The target is a response regulatory domain-containing protein from Actinomycetes.

Target sequence: MTRVLICDDDAMIGQALHEVLAAESDLTVVGVARTAPDAVRQAEQHSPDVVVLDVRMPGGGGLLVARELRWRCPETRVMVFSAHADPETVAEMRRSGVTEYLVKGVPNTEIVDTVRKLARGPFGKL

Starting binder sequence: SLIAEEKERLEEKKEALHEAYYEFKANPSASPEKKARVREAYHQQIFKFSNVEEALNALLELEAQ

Structure prediction before any mutation:
């Protein structure tokens, strides 16, 4: 059972992501955070396997979350699901340990497949 | 402003779509395959609205300067 935390400040996006992920029997949503500080707090509280992270959130944005979780929750894997894909933002996220970056609009199956991919851990040893 | 009016129209569309989807979910008459297609279409439209809303918010920030 892969435990997923959703981080997006739009309530309808959070609800939609919850439905996408909860429809899969191997995934469970352990929380939904709508601000960067709450995302960090819930990640520490729930110890999720995967975080689905929006770039733009109140209280420091998704970059703050990615940086904090790298230190506070080193076993937690982070993917970005966002409207923005500008090269500078992608580069900053990669420096913070983010390896998967999806743009809003990809099929739901790509969201699910990416969560599963991250949950399996480093692909170079498989 | 025209940007603020457009954002309000977008919010109204989001709310109407949300209500229609949840009413559809409560109705057991559709096949599992149809339910899955409608769910995906709904999710994809909500994600598209989020992209447009983010653009409108950026324009509103410029107006406020």
């Amino acid at each position: 059972m892969t435990r997923v935390l959703i981080c997006d400040d739009d309530a309808m996006i959070g609800q939609a992501l919850h439905e996408v992920l909860a429809a899969e029997s191997d995934l469970t949503v352990v929380g939904v955070a709508r601000t960067a500080p709450d995302a960090v707090r819930q990640a520490e509280q729930h110890s999720p396997d995967v975080v689905v992270l929006d770039v733009r959130m109140p209280g420091g944005g998704g970059l703050l979350v990615a940086r904090e979780l790298r230190w506070r929750c080193p076993e937690t894997r982070v993917m970005v699901f966002s409207a923005h894909a500008d090269p500078e933002t992608v580069a900053e996220m990669r420096r913070s340990g983010v390896t998967e970056y999806l743009v809003k609009g990809v099929p739901n199956t790509e969201i699910v497949d990416t969560v599963r991919k991250l949950a399996r851990g480093p692909f170079g040893k498989l | 402003s025209l940007i603020a009016e457009e954002k309000e129209r977008l919010e109204e569309k989001k709310e109407a779509l949300h209500e229609a989807y949840y009413e559809f979910k409560a109705n057991p008459s559709a096949s599992p395959e149809k339910k899955a297609r409608v769910r995906e279409a709904y999710h994809q439209q909500i994600f598209k609205f989020s992209n447009v809303e983010e653009a409108l918010n950026a324009l509103l920030e410029l107006e406020a300067q």

All structures and outcomes described here are computed predictions, not laboratory measurements.

Trial 1 makes two edits to the starting binder, our first template: Arg39→Glu and Glu54→Asp. Arg39 grazes the target's Glu19 and Ala23, while Glu54 rests against its Ala83 and hydrogen-bonds to its His84. Predicted affinity is essentially unchanged, so the template stays. Both new side chains sit near like charges, Glu39 by target Glu19 and Asp54 by the target's own Asp54, apparently at little net cost.

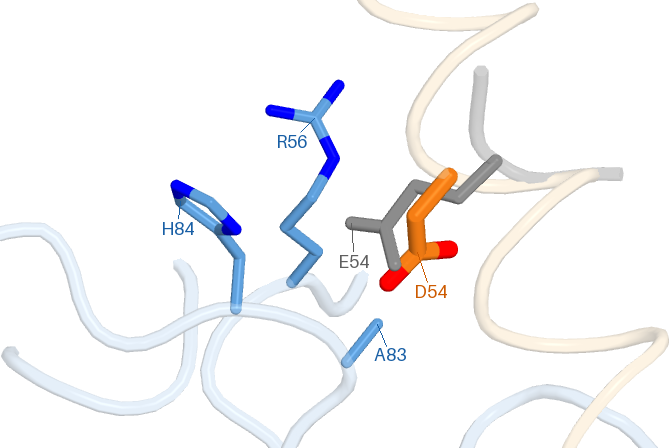
Glu54→Asp, with the old side chain in gray, the new one in orange, and target Arg56, Ala83 and His84 in blue. Dashes in these pictures mark polar contacts in a single prediction; the text follows the consensus of the predictions, so the two can differ.

Trial 2 combines Tyr22→Leu and Phe47→Ile. Tyr22, on the binder's first helix, hydrogen-bonds to target Gln15 and Glu19. Phe47, on the second, lies in a largely hydrophobic pocket formed by target Ile13, Ala16, Leu17, Phe81, Lys104 and Ile111. The variant is expected to be a weaker binder and is set aside. It cannot be placed reliably on the target, so its contacts offer no explanation.

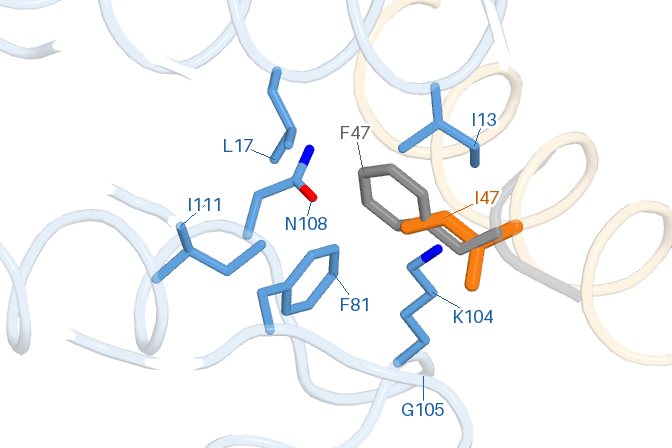
Phe47→Ile among target residues including Ile13, Leu17, Phe81 and Ile111.

Trial 3 tests Phe24→Val with Glu40→Gly. Phe24 has no lasting contact with the target, whereas Glu40 lies against target Asn108 and hydrogen-bonds to its backbone. The pair is expected to reduce affinity and is dropped. The bound arrangement is uncertain; glycine may loosen the second helix, or valine may disturb the binder's own packing.

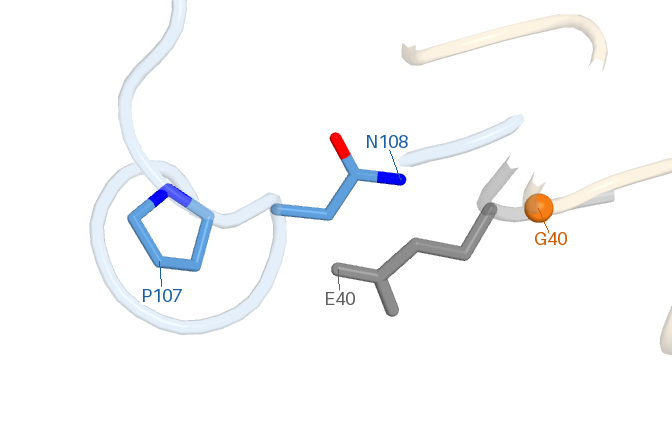
Glu40→Gly beside target Pro107 and Asn108.

Trial 4 is Lys14→Arg, on the first helix. The lysine forms a salt bridge with target Asp10, a loop residue, and leans on target Met12. This variant is predicted to bind more tightly and becomes the template. Arginine keeps both contacts, while binder Ser50 loses touch with target Ile13. The broad guanidinium group may meet the carboxylate with better geometry than lysine's amine does.

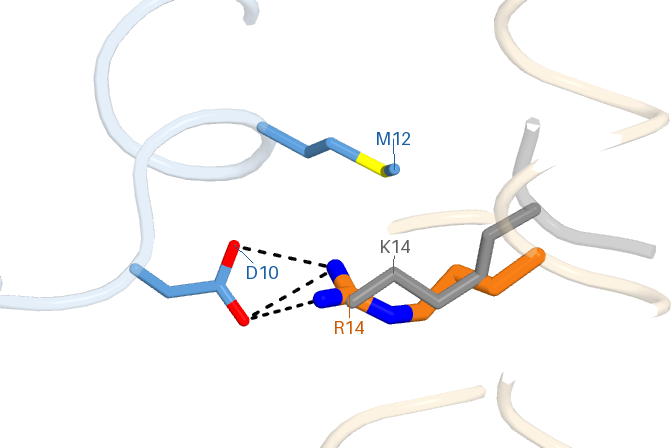
Lys14→Arg beside target Asp10 and Met12.

Trial 5 pairs Arg14→Asn with Ile46→Trp. Both old residues touch target Met12, and Arg14 also bridges to target Asp10. A much weaker binder is expected, and the template stands. No dependable structure of the complex emerges. Asparagine cannot form the salt bridge and tryptophan may crowd the interface, so either could be responsible.

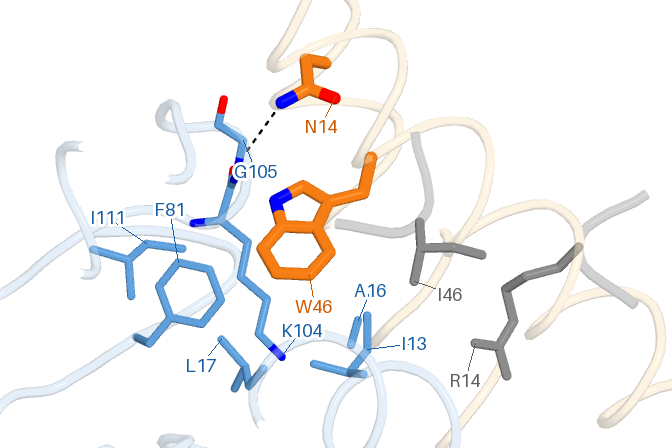
Ile46→Trp and Arg14→Asn, shown with target residues including Ile13, Ala16 and Phe81.

Trial 6 makes the single edit Phe47→Met, replacing the ring in the target's hydrophobic pocket. It is expected to reduce affinity sharply and is not kept. Methionine still reaches target Ile13, Phe81 and Lys104, but not Ala16, Leu17 or Ile111. Nearby, binder His43 stops lying against target Glu19, and binder Gln44 loses its hydrogen bond to target Asn108. A slim, flexible chain probably fills the pocket less well than a flat ring.

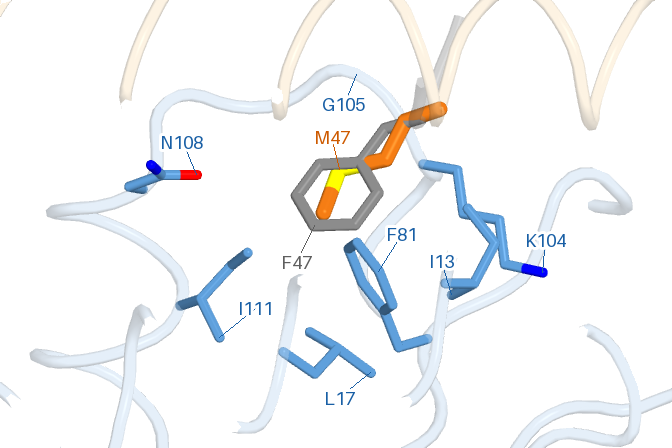
Phe47→Met among target residues including Ile13, Phe81 and Lys104.

Trial 7 joins Phe47→Val to Asn51→Tyr. Phe47 occupies the pocket, and one helical turn along, Asn51 touches target Ala83 and hydrogen-bonds to the backbone of target Lys104. The variant is predicted to bind far more weakly and is discarded. Its placement is unresolved, but valine may leave a cavity, and tyrosine may be too bulky for the target's loops.

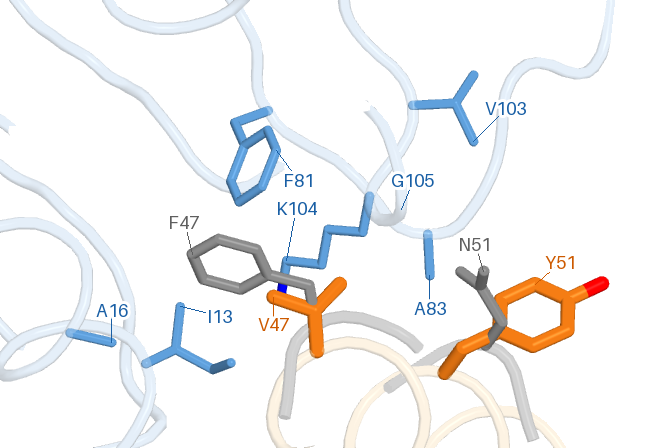
Phe47→Val and Asn51→Tyr near target residues including Phe81, Ala83 and Lys104.

Trial 8 introduces Arg14→Tyr and Glu40→Thr. Arg14 engages target Asp10 and Met12, and Glu40 hydrogen-bonds to target Asn108. Together the edits are expected to reduce affinity greatly, so neither is kept. Tyr14 only brushes Met12, and Thr40 hardly reaches Asn108, although binder Phe47 gains contact with target Val20. The lost salt bridge is a plausible cause, but the lost hydrogen bond may contribute.

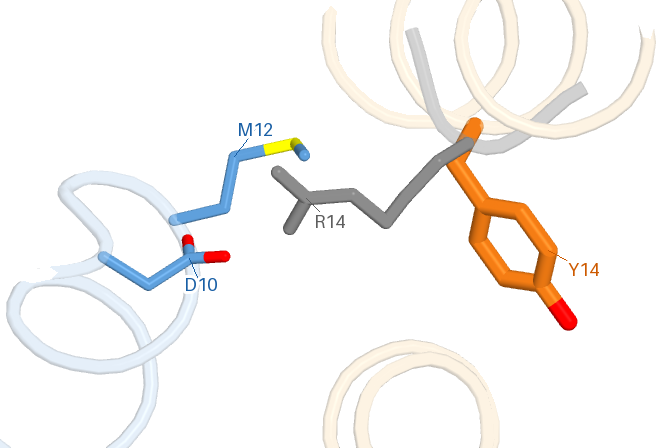
Arg14→Tyr beside target Asp10 and Met12.

Trial 9 tries His18→Gln and Glu40→Arg. His18 lies against target Met12, while Glu40 bonds to target Asn108. The variant is predicted to bind about as tightly as the template, which stays. Gln18 preserves the Met12 contact, and Arg40 merely skims Asn108. This suggests that the hydrogen bond from position 40 is dispensable, unless the two edits offset each other.

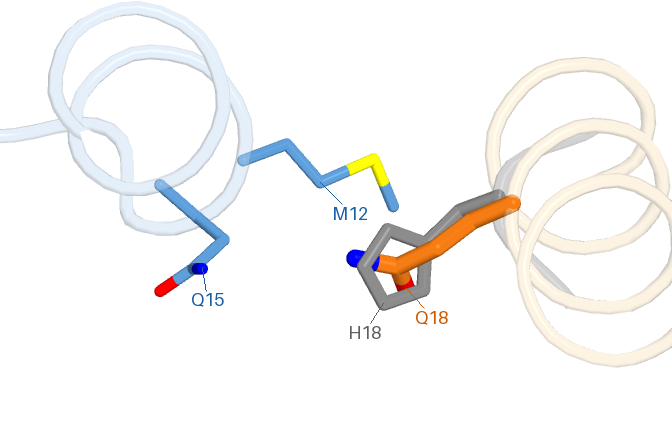
His18→Gln beside target Met12 and Gln15.

Trial 10 applies Tyr22→Phe and Asn51→Gln. Tyr22 hydrogen-bonds to target Glu19, and Asn51 meets target Ala83 and the Lys104 backbone. The pair is expected to enhance affinity, and both edits join Arg14 in the template. Phe22 gives up the hydrogen bond and rests on target Gln15. Gln51 leaves Ala83 but keeps the backbone bond and now also lies along Lys104. Its extra methylene may improve the fit, though neither edit is tested alone.

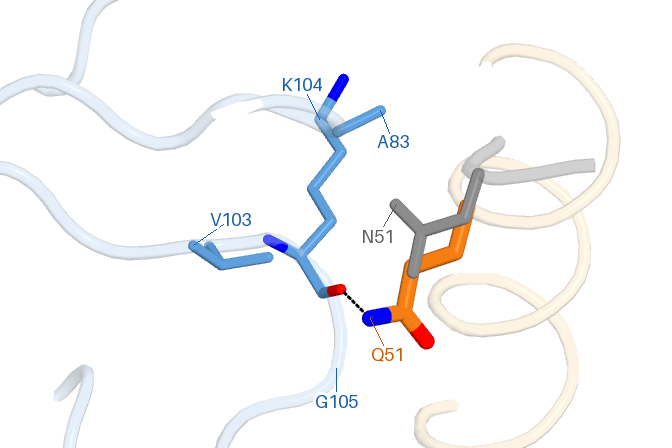
Asn51→Gln beside target Ala83, Val103, Lys104 and Gly105.

Trial 11 changes two neighbours, Arg14→Met and Glu15→Asp. Both old side chains touch target Met12, and Arg14 pairs with target Asp10. The result is expected to be a far weaker binder and is set aside. Its contacts cannot be assigned with confidence. Methionine lacks the charge for a salt bridge, and aspartate favors helices less than glutamate, so both may matter.

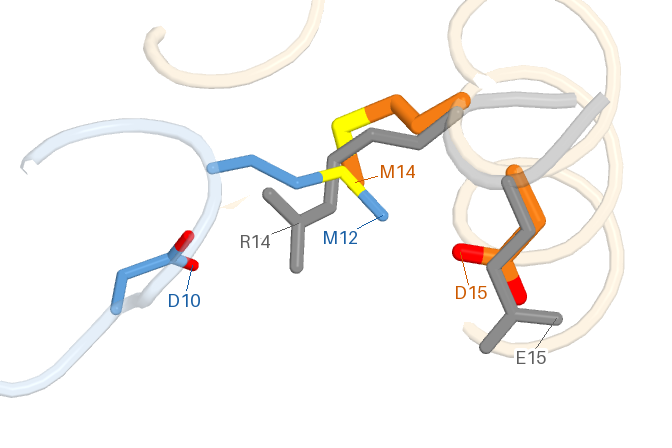
Arg14→Met and Glu15→Asp, overlaid on the template's pose, with target Asp10 and Met12.

Trial 12 combines His43→Tyr and Glu54→Asp. His43 nestles against target Ala16, Glu19 and Val20, hydrogen-bonding to target Glu19 and Asn108. In this template, Glu54 forms a salt bridge with target Arg56 and touches target Ala83 and His84. Binding is predicted to be much weaker, and the edits are dropped. There is no trustworthy pose, but Asp54 appears tolerated in trial 1, so suspicion falls on tyrosine, which may be too large for this site.

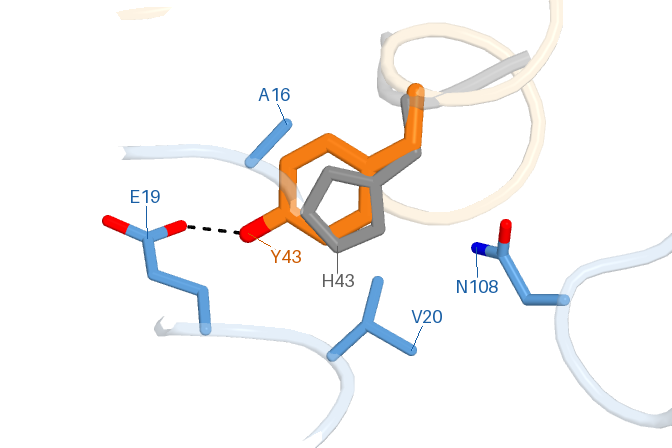
His43→Tyr beside target Ala16, Glu19, Val20 and Asn108.

Trial 13 is Tyr21→Ala. The tyrosine both lies against target Glu19 and hydrogen-bonds to it. The variant is predicted to bind more weakly, so Tyr21 stays. Alanine makes no lasting target contact; meanwhile binder Phe22 loses target Gln15, and binder Gln51 picks up target Ala83. Tyrosine's reach probably helps hold this end of the first helix against the target.

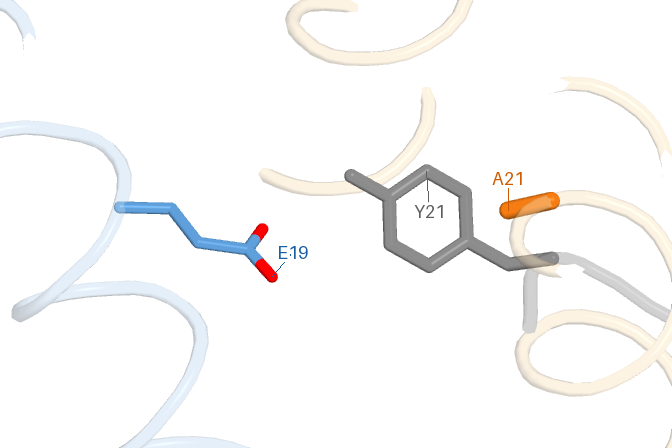
Tyr21→Ala beside target Glu19.

Trial 14 tests Lys25→Arg with Phe47→Tyr. Lys25 forms a salt bridge with target Glu19, and Phe47 sits in the pocket. The edits are expected to reduce affinity substantially and are not adopted. Arg25 retains the bridge. Tyr47 gains target Gly105 and a hydrogen bond to target Asn108, but loses target Ala16 and Leu17. Binder Gln44 loses its own bond to Asn108, and binder Glu15 and His43 no longer lie against target Met12 and Glu19, respectively. The hydroxyl probably shifts the ring within the pocket, though a cost from Arg25 cannot be excluded.

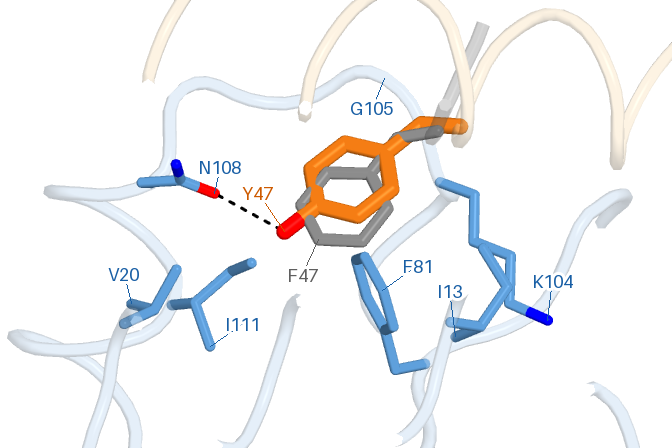
Phe47→Tyr among target residues including Ile13, Phe81, Gly105 and Asn108.

Trial 15 makes Arg14→Tyr and Tyr21→Trp. Arg14 contacts target Asp10 and Met12, and Tyr21 contacts target Glu19. This variant is expected to be a much weaker binder, leaving the template as it is. Its position on the target is unclear. Every variant that removes the positive charge at position 14 fares badly, which points to the salt bridge, although each carries a second edit.

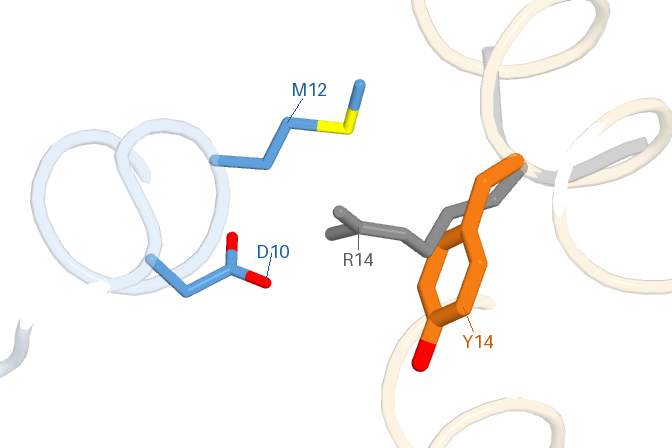
Arg14→Tyr, overlaid on the template's pose, with target Asp10 and Met12.

Trial 16 is His43→Asp, at the residue that links target Glu19 and Asn108 while covering target Ala16 and Val20. The variant is predicted to bind far more weakly, and histidine is retained. No reliable complex is obtained. Aspartate probably offers too little surface, and it would bring a negative charge close to Glu19.

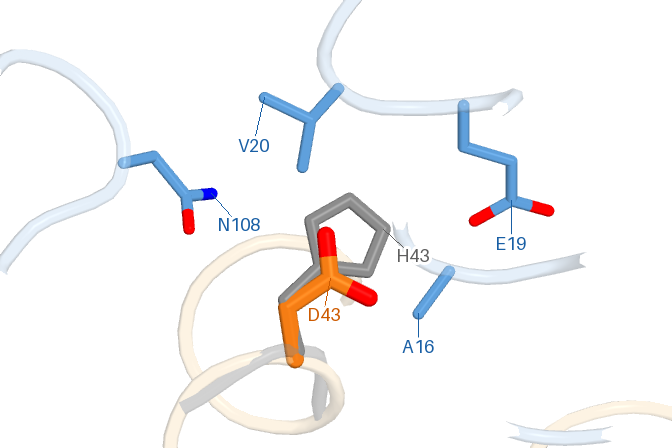
His43→Asp, overlaid on the template's pose, with target Ala16, Glu19, Val20 and Asn108.

Trial 17 pairs Phe22→Leu with Ser50→Ala. Phe22 rests on target Gln15, and Ser50 on target Lys104. The variant is expected to be a stronger binder and becomes the template. Leu22 only grazes Gln15, and Ala50 lightly touches target Ile13, Ala83 and Lys104, so the contacts do not explain the gain. Both new residues favor helices and may steady the binder's fold.

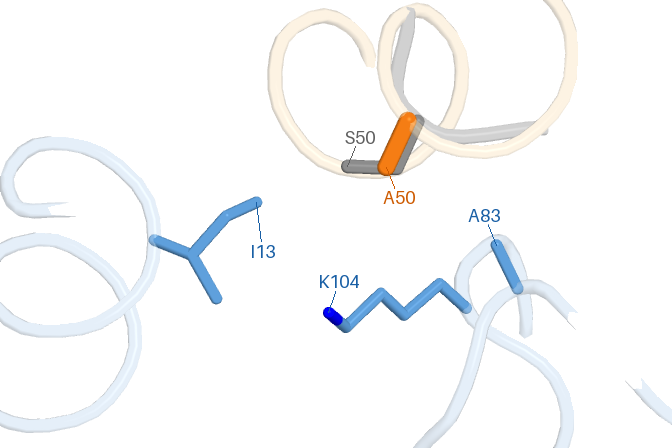
Ser50→Ala beside target Ile13, Ala83 and Lys104.

The best design overall carries Lys14→Arg, Tyr22→Leu, Ser50→Ala and Asn51→Gln. It is predicted to bind far more tightly than the starting binder, and its interface is modelled with confidence.

Final binder sequence: SLIAEEKERLEEKREALHEAYLEFKANPSASPEKKARVREAYHQQIFKFAQVEEALNALLELEAQ

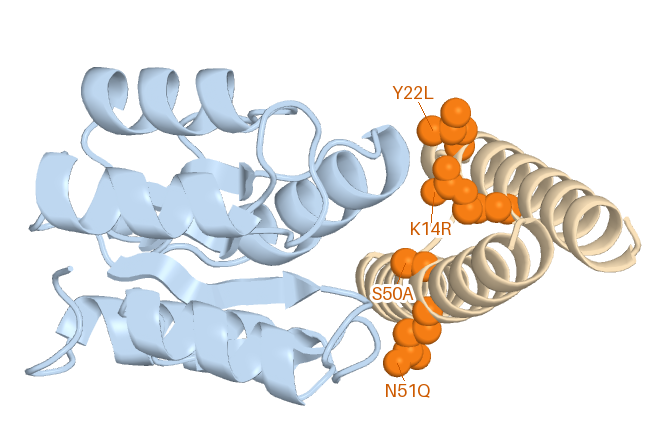
The whole final complex, with the target in pale blue, the binder in pale orange, and side chains that differ from the start as orange spheres.

Against this target, the predictions favor a binder centred on Phe47, filling the hydrophobic pocket, and His43, linking target Glu19 and Asn108. On the first helix they favor arginine at position 14, facing target Asp10 and Met12, and tyrosine at 21, which joins binder Lys25 in engaging target Glu19. Glutamine at 51, against target Lys104, and the helix formers Leu22 and Ala50 are also favored, though only on the evidence of paired edits. Binder positions 18, 39, 40 and 54 appear to accept some substitutions. The predictions argue against an aliphatic or hydroxyl-bearing side chain at 47, an acidic or bulkier one at 43, trimming 21 to alanine, and giving up the positive charge at 14.